Biochemist: What is the target, and where does the binder sit?

Structural biologist: It is a Bacteroidota protein of the lipid A deacylase LpxR family. The site is a largely hydrophobic face of strands and loops, with some helix alongside. All structures and binding outcomes here are computed from modelled interfaces, not measured.

Biochemist: The target sequence is: MKGKLLFLTFSVMLFFITKAYSQIPVEIFGGYNRATIDVIFFKFFKQYRKEENGKPQRWLFFNRNRAGVDYMMNSSNHLPQFGFTEAISYNHEQMKGFAPVIVAQVLNQGVFPKAGIQYAHIGANATIFTWLVCETMREADVDYFLLLRYTPNITEKVKLFTQVESINSFPIGNSNQYNLAQRIRLGIQYHGFQLGAGFDLARNKNPLVTKSLNIGGFIRHEF

The starting 90-residue minibinder is: MEELIKLYEKKSEELKKEVEGMDPPAKEFMNAFLIRMQQMRDKIKEQFSKMPDTEENEAIKITGLSVLTRNVLFMRNLFKKLIKIAKELQ

Folding the sequences together gives this model.
């Protein structure tokens, strides 16, 4: 009973948060092998608090939606690949950026709940967002996620936009398997637009090693 | 749970109707999105049909369906904004 009520309340609060969003970053990346659309954001839950009487914001919502299409798709059976990751963390000021986090990943294979430790630093010109989580429902996969973003000013109106995203999965039950993905973005930011070049690298062992590299251009805008 | 399933189905059907009025590039993408959403919905049903009906498993199932429903709404809103911007540039 209490567990169902807690998850239901949590789910309703997340629906309310998504309805309240007015600016959401969307990235389109076109490489020579594959195109992707990515939505990655995190925001502290903000509700009906007065500015002069506001309490610390402790709940942080994370969202990552991705769609990808390989250019060799040419039939109705070659649909885009979609993946959804959502998380919530409790960020108490005494924990100095560290927080417990729960993660839900929804893929074609089903729902994969995860839990672990998150660290976040969200500054004006630099962002660090990272977690180490483990699957809670099946044999453990350990996931390490890292997002680094650095956007120093070049001029009064133009910023450098640099971003590294690292997505790593290690099935504990099979130490000979791993999935490693690195996504690098290097460009400029002007009036809420970011554009430049990107590198997507992946290395997966299962049990044979496969590698992929997708180089191209990206455009990103906060709608 | 039954209320959440009905909400997902209602919002998905609303989006399907809106997609019918979209121009071909957006229409094809949104149709693929809806097909994949249904596949994920069906997979969640299959995933939990083989598992005990515990409070923990029920909560995970609710969470998965909530994520899908939220992303139907999110994609609907995003594409409304994209279409509006595209019309303003013409």
């Amino acid at each position: 009973m209490k567990g169902k009520l807690l998850f239901l309340t949590f789910s309703v609060m997340l629906f309310f948060i998504t309805k309240a969003y007015s600016q959401i970053p969307v990235e389109i990346f076109g490489g020579y092998n594959r195109a992707t659309i990515d939505v990655i954001f995190f925001k502290f839950f903000k509700q009906y608090r007065k500015e002069e009487n506001g309490k610390p914001q402790r709940w942080l919502f994370f969202n990552r939606n991705r769609a990808g299409v390989d250019y060799m798709m040419n039939s109705s059976n070659h649909l885009p690949q979609f993946g959804f990751t959502e998380a919530i963390s409790y960020n108490h000021e005494q924990m100095k950026g560290f927080a417990p986090v729960i993660v839900a990943q929804v893929l074609n294979q089903g729902v994969f709940p995860k839990a672990g430790i998150q660290y976040a630093h969200i500054g004006a010109n630099a962002t660090i967002f990272t977690w180490l989580v483990c699957e809670t429902m099946r044999e453990a996969d350990v996931d390490y996620f890292l997002l680094l973003r650095y956007t120093p000013n070049i001029t009064e109106k133009v910023k450098l936009f640099t971003q590294v995203e690292s997505i790593n999965s290690f099935p504990i039950g099979n130490s000979n398997q791993y999935n490693l993905a690195q996504r690098i973005r290097l460009g400029i930011q002007y009036h809420g637009f970011q554009l430049g070049a990107g590198f997507d690298l992946a290395r997966n062992k299962n049990p044979l090693v496969t590698k992929s590299l997708n180089i191209g251009g990206f455009i990103r805008h906060e709608f | 749970m039954e209320e959440l399933i009905k909400l997902y189905e209602k919002k998905s059907e609303e989006l399907k109707k809106e997609v019918e009025g979209m121009d071909p590039p957006a229409k094809e993408f949104m149709n693929a999105f809806l097909i994949r959403m249904q596949q994920m919905r069906d997979k969640i049903k299959e995933q939990f049909s083989k598992m005990p009906d515990t409070e923990e498993n029920e909560a995970i199932k609710i969470t998965g369906l909530s994520v899908l429903t939220r992303n139907v709404l999110f994609m609907r809103n995003l594409f409304k904004k994209l279409i509006k911007i595209a019309k303003e540039l013409q």

How does isoleucine in place of the binder's Thr63 change affinity?

Structural biologist: It probably leaves it unchanged. Thr63, in helix 3, only grazes the target's Phe7 and Ala104, and isoleucine grazes just Ala104, so the added hydrophobicity seems to find little use. We keep the starting design.

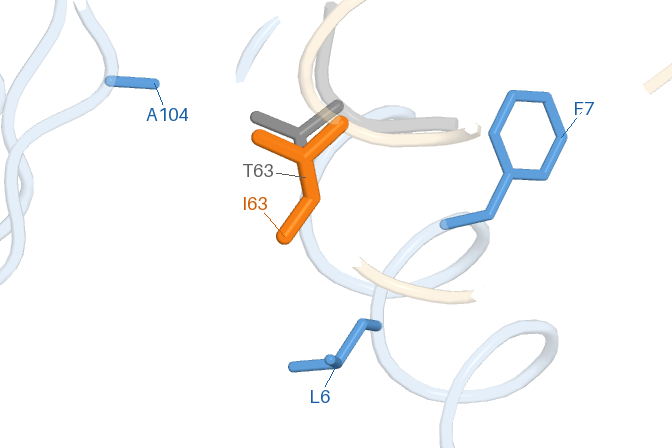
Isoleucine in place of Thr63 near the target's Leu6, Phe7 and Ala104, with the old side chain gray, the new one orange and target residues blue. Here and below, any dashes link polar atoms that lie close in one sampled model; the description keeps to bonds found in a majority of the models.

Biochemist: Is a design with leucine in place of Ala32, alanine in place of Arg70 and leucine in place of Phe74 beneficial, detrimental or neutral?

Structural biologist: Detrimental, by prediction, so we drop it. Position 32, in helix 2, meets the target's Pro80 either way. In helix 3, Ala70 loses arginine's salt bridge to the target's Glu86 and its packing on Phe15 and Thr18, while Leu74 gives up phenylalanine's fit against Ile24 and Val39. Either loss could be responsible.

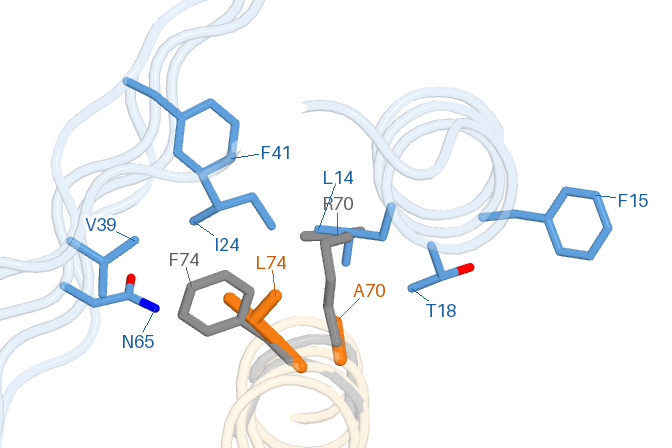
Alanine in place of Arg70 and leucine in place of Phe74, with the target's Leu14, Phe15, Thr18, Ile24 and Val39.

Biochemist: Does binding get worse or better with isoleucine in place of Ala59?

Structural biologist: Neither, the models suggest, and we leave it out. Ala59, in helix 3, rests against the target's Phe7. Isoleucine makes no lasting contact, so that touch appears dispensable.

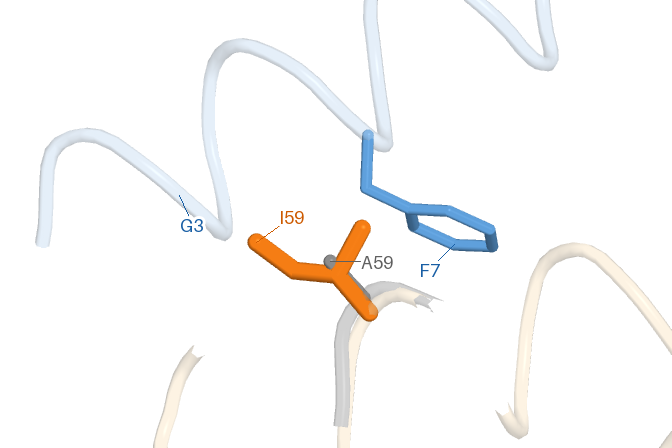
Isoleucine in place of Ala59, beside the target's Gly3 and Phe7.

Biochemist: What does tyrosine in place of Gly64 do to affinity?

Structural biologist: It probably lowers it. Glycine, in helix 3, only brushes the target's Val106 and Val111. Tyrosine reaches Ala104, Val111, Phe112 and Pro113 and hydrogen-bonds to the Val103 backbone, but the binder shifts and its Met37 leaves the target's Phe84. Accommodating the side chain may cost more than it gains, and we discard it.

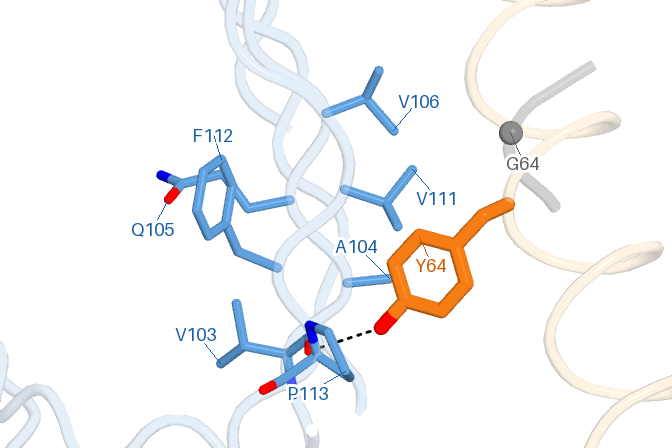
Tyrosine in place of Gly64, among the target's Val103, Ala104, Val111, Phe112 and Pro113.

Biochemist: Which label fits isoleucine in place of Thr69: beneficial, detrimental or neutral?

Structural biologist: Beneficial, as computed, making this the best design so far. Neither residue at this helix 3 position keeps hold of the target, so direct contacts don't explain it. The effect may be indirect: the binder's Met75 now meets the target's Phe82, and its Phe48 meets Val111.

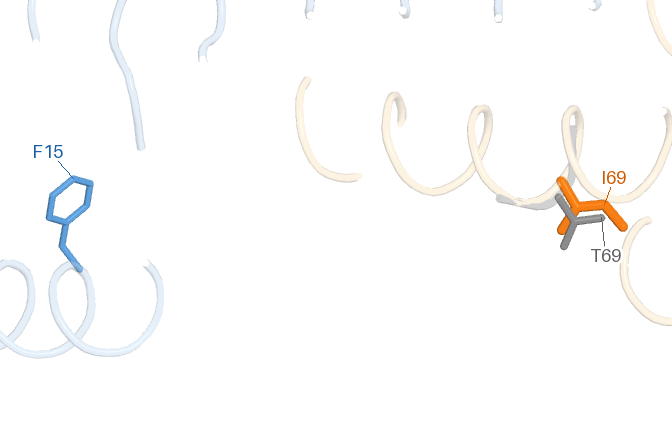
Isoleucine in place of Thr69, with the target's Phe15.

Biochemist: Is binding worse or better if we add alanine in place of Leu15, methionine in place of Phe33 and phenylalanine in place of Val72?

Structural biologist: Better, most likely, and all three carry forward. Position 15, in helix 1, stays off the target. Position 33, in helix 2, lies against the target's Phe82 before and after, and position 72 still only skims Phe84. The binder's Phe29 gains the target's Met73, but the contacts single out no swap.

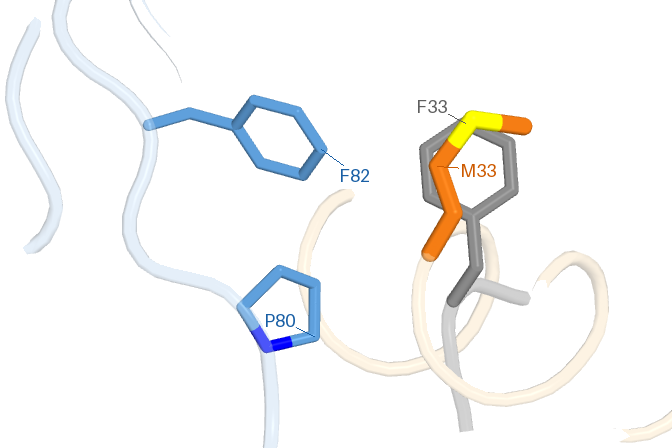
Methionine in place of Phe33, by the target's Pro80 and Phe82.

Biochemist: How does affinity respond to phenylalanine in place of Met33, arginine in place of Ile44 and lysine in place of Arg70?

Structural biologist: It probably falls sharply, so we keep none of them. The binder adopts a different pose, though position 33 still meets the target's Phe82. Ile44, in helix 2, had covered the target's Val111; Arg44 instead pairs with Glu86, formerly Arg70's partner, and Lys70 holds nothing. A charge on a hydrophobic patch may have moved the binder.

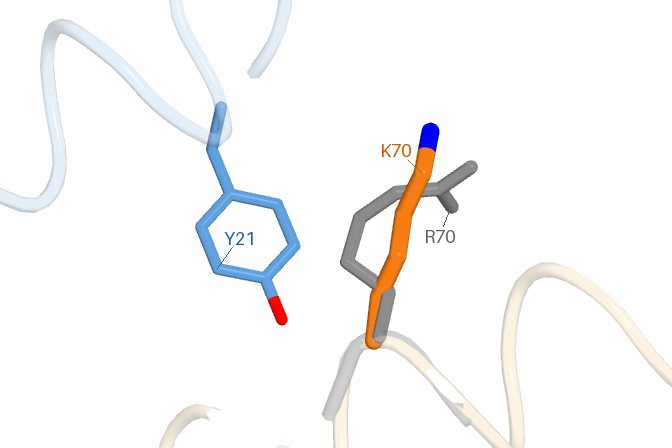
Lysine in place of Arg70, with the target's Tyr21 and the old binder laid onto the new pose.

Biochemist: Would you call phenylalanine in place of each of Tyr8, Gly64 and Leu68 beneficial, detrimental or neutral?

Structural biologist: Beneficial, the prediction says, and this becomes the best design so far. Position 8 remains away from the target, and position 68 keeps the target's Phe84 and Val106. Phe64 spreads over Ala104, Gln105, Val111, Phe112 and Pro113, where glycine offered almost nothing. A ring without tyrosine's hydroxyl may suit that nonpolar patch, but the other swaps, including those inherited, could also explain the difference.

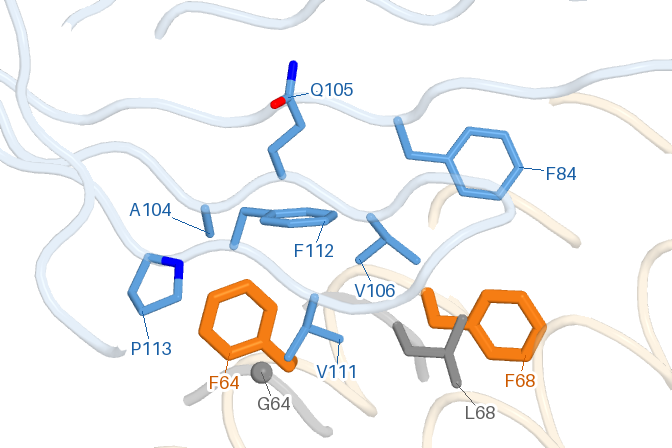
Phenylalanine in place of Gly64 and Leu68, with the target's Phe84, Ala104, Val106, Val111, Phe112 and Pro113.

Biochemist: Does binding worsen or improve with histidine in place of Met40, lysine in place of Glu58 and asparagine in place of Phe68?

Structural biologist: It most likely worsens greatly, and we drop the design. Met40, in helix 2, had lain on the target's Phe82 and Leu107, and Phe68 on Phe84 and Val106. In a changed pose, both replacements hydrogen-bond to Glu86, with His40 taking over Phe84 and Val106. Position 58 touches nothing steadily either way. Polar groups seem poor substitutes in this greasy center.

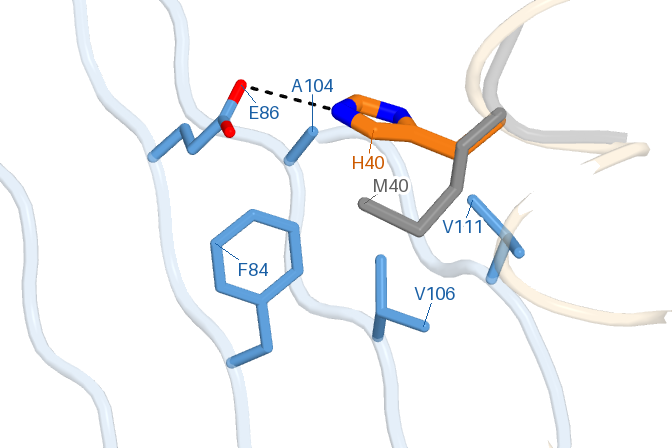
Histidine in place of Met40, with the target's Phe84, Glu86 and Val106 and the old binder laid onto the new pose.

Biochemist: How does glutamate in place of Ala59 change affinity?

Structural biologist: It probably lowers it greatly, so alanine stays. Alanine sits against the target's Phe7, whereas with glutamate the models find no reliable placement for the binder. Since isoleucine was tolerated earlier, charge is a likelier cause than size, though no contacts can confirm that.

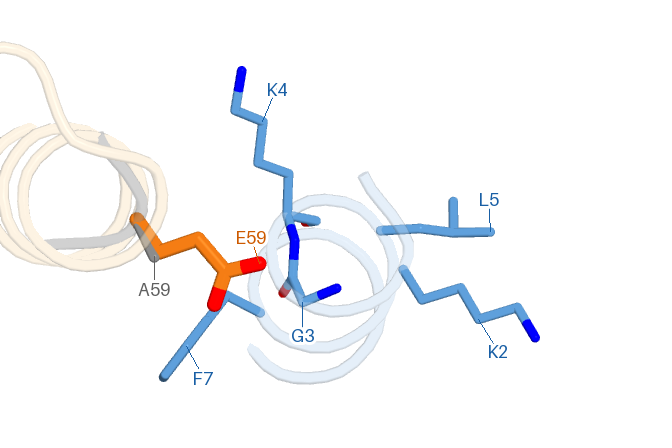
Glutamate in place of Ala59, laid onto the earlier design's pose near the target's Lys4 and Phe7.

Biochemist: Choose a label for tyrosine in place of Glu28, aspartate in place of Asn71 and tyrosine in place of Phe72: beneficial, detrimental or neutral.

Structural biologist: Neutral, as modelled, and we leave them out. Position 28 loses a faint touch on the target's Met73, and position 72 still skims Phe84. Asn71 hydrogen-bonds to the target's Asn63, Asn65 and Glu86; aspartate keeps only the Asn65 bond and brings like charge near Glu86. The contacts don't explain why that appears to cost nothing.

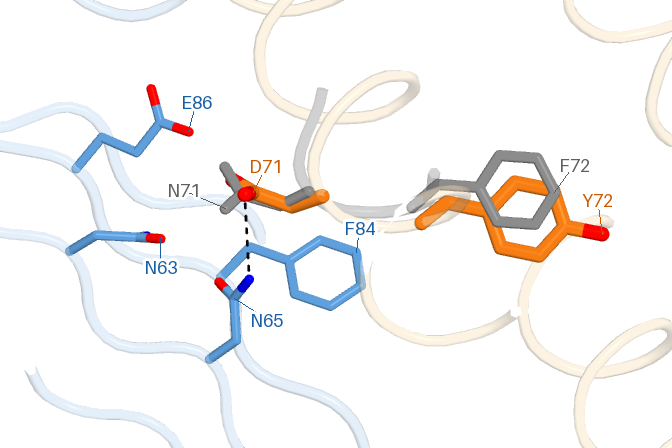
Aspartate in place of Asn71 and tyrosine in place of Phe72, with the target's Asn63, Asn65, Phe84 and Glu86.

Biochemist: Is binding worse or better with methionine in place of Glu28, leucine in place of Met40 and isoleucine in place of Phe74?

Structural biologist: Worse, most likely, so none carries forward. Met28 stays clear of the target. Leu40 trades the target's Phe82 and Leu107 for Val106 and Asn108, and Ile74 loses Ile24 and Val39. Both remain hydrophobic, suggesting that reach and shape matter too.

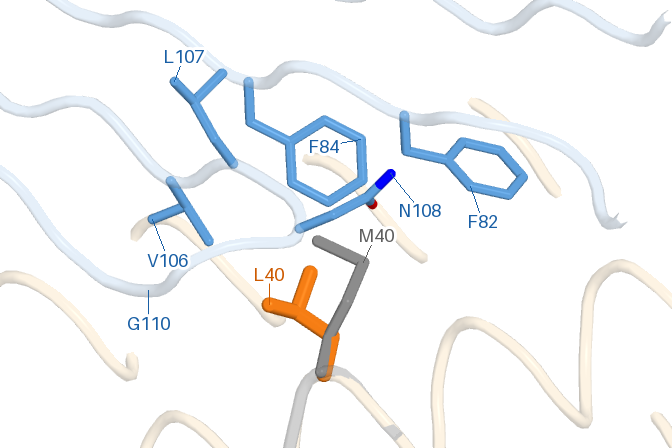
Leucine in place of Met40, among the target's Phe82, Val106, Leu107 and Asn108.

Biochemist: What happens to affinity with arginine in place of Met40, valine in place of Ile44 and tyrosine in place of Phe74?

Structural biologist: It probably drops steeply, and we discard the design. Arg40 hydrogen-bonds to the target's Asn108 and the backbone of Phe82, Val106 and Leu107, but those bonds may not repay putting a charge in methionine's nonpolar surroundings. Val44 retains Val111, while Tyr74 leaves Ile24 and Val39 for Tyr21, so the blame may be shared.

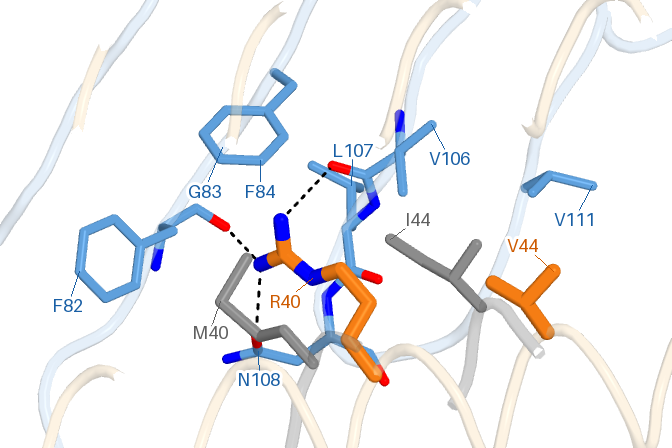
Arginine in place of Met40 and valine in place of Ile44, with the target's Phe82, Val106, Leu107, Asn108 and Val111.

Biochemist: Are leucine in place of Met40, alanine in place of Lys43 and arginine in place of Glu55 together beneficial, detrimental or neutral?

Structural biologist: Detrimental, by prediction, and we keep none. Leu40 again abandons the target's Phe82 and Leu107 for Val106 and Asn108. Ala43 loses lysine's packing on the target's Gln109, and Arg55 loses a marginal contact with Lys4. Leu40 recurs in weaker designs, which casts suspicion without isolating it.

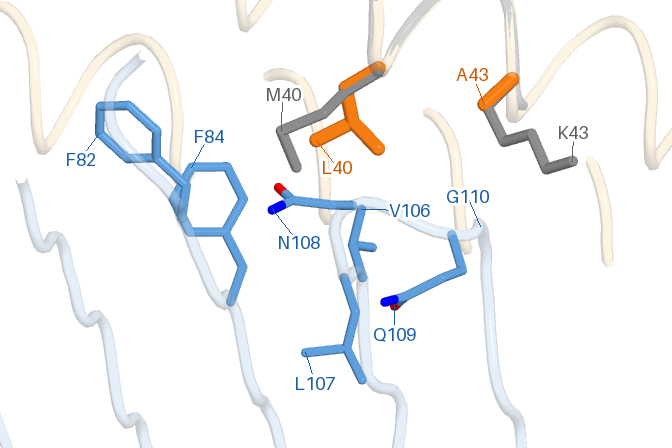
Leucine in place of Met40 and alanine in place of Lys43, with the target's Phe82, Leu107, Asn108 and Gln109.

Biochemist: Does binding get worse or better with phenylalanine in place of Met33 alone?

Structural biologist: Most likely neither, so methionine stays. Both pack against the target's Phe82. That suggests the earlier gain and loss involving position 33 came from the accompanying swaps.

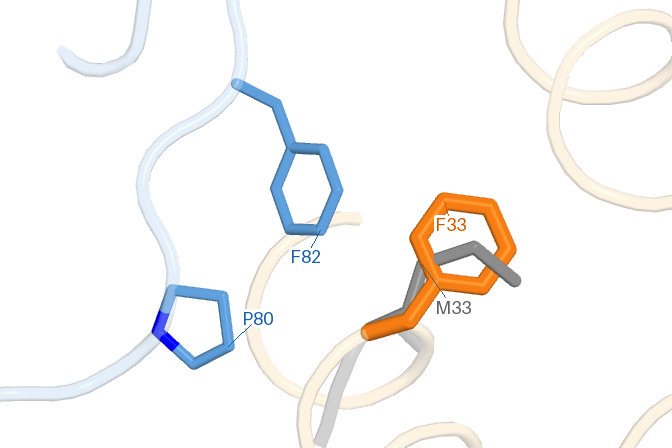
Phenylalanine in place of Met33, by the target's Pro80 and Phe82.

Biochemist: Which design is best overall?

Structural biologist: The one carrying Phe8, Ala15, Met33, Phe64, Phe68, Ile69 and Phe72. It has a confidently modelled interface and is predicted to bind far better than the start.

Its sequence is: MEELIKLFEKKSEEAKKEVEGMDPPAKEFMNAMLIRMQQMRDKIKEQFSKMPDTEENEAIKITFLSVFIRNFLFMRNLFKKLIKIAKELQ

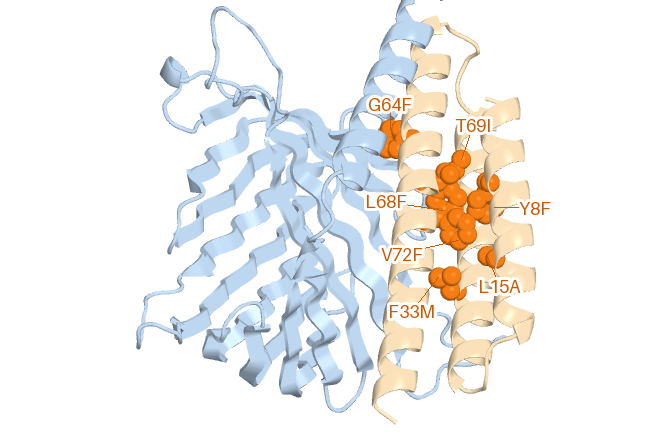
The whole final complex, with the target pale blue, the binder pale orange and side chains that differ from the start as orange spheres.

Biochemist: What does this target want from a binder?

Structural biologist: The predictions favor broad hydrophobic coverage from helices 2 and 3. That means the binder's Met40 on the target's Phe82 and Leu107, Ile44 on Val111, Phe64 between Ala104 and Pro113, Phe68 on Phe84 and Val106, and Phe74 on Ile24 and Val39, with Arg70 pairing with the target's Glu86. Most of that evidence comes from combined swaps. Binder position 69 prefers isoleucine to threonine, and position 33 accepts methionine or phenylalanine.

They disfavor glutamate at 59, tyrosine at 64 in the starting design, and designs that replace Met40, Arg70 or Phe74 or put polar groups at 44 or 68. Here, extra hydrogen bonds don't appear to make up for disturbed hydrophobic packing.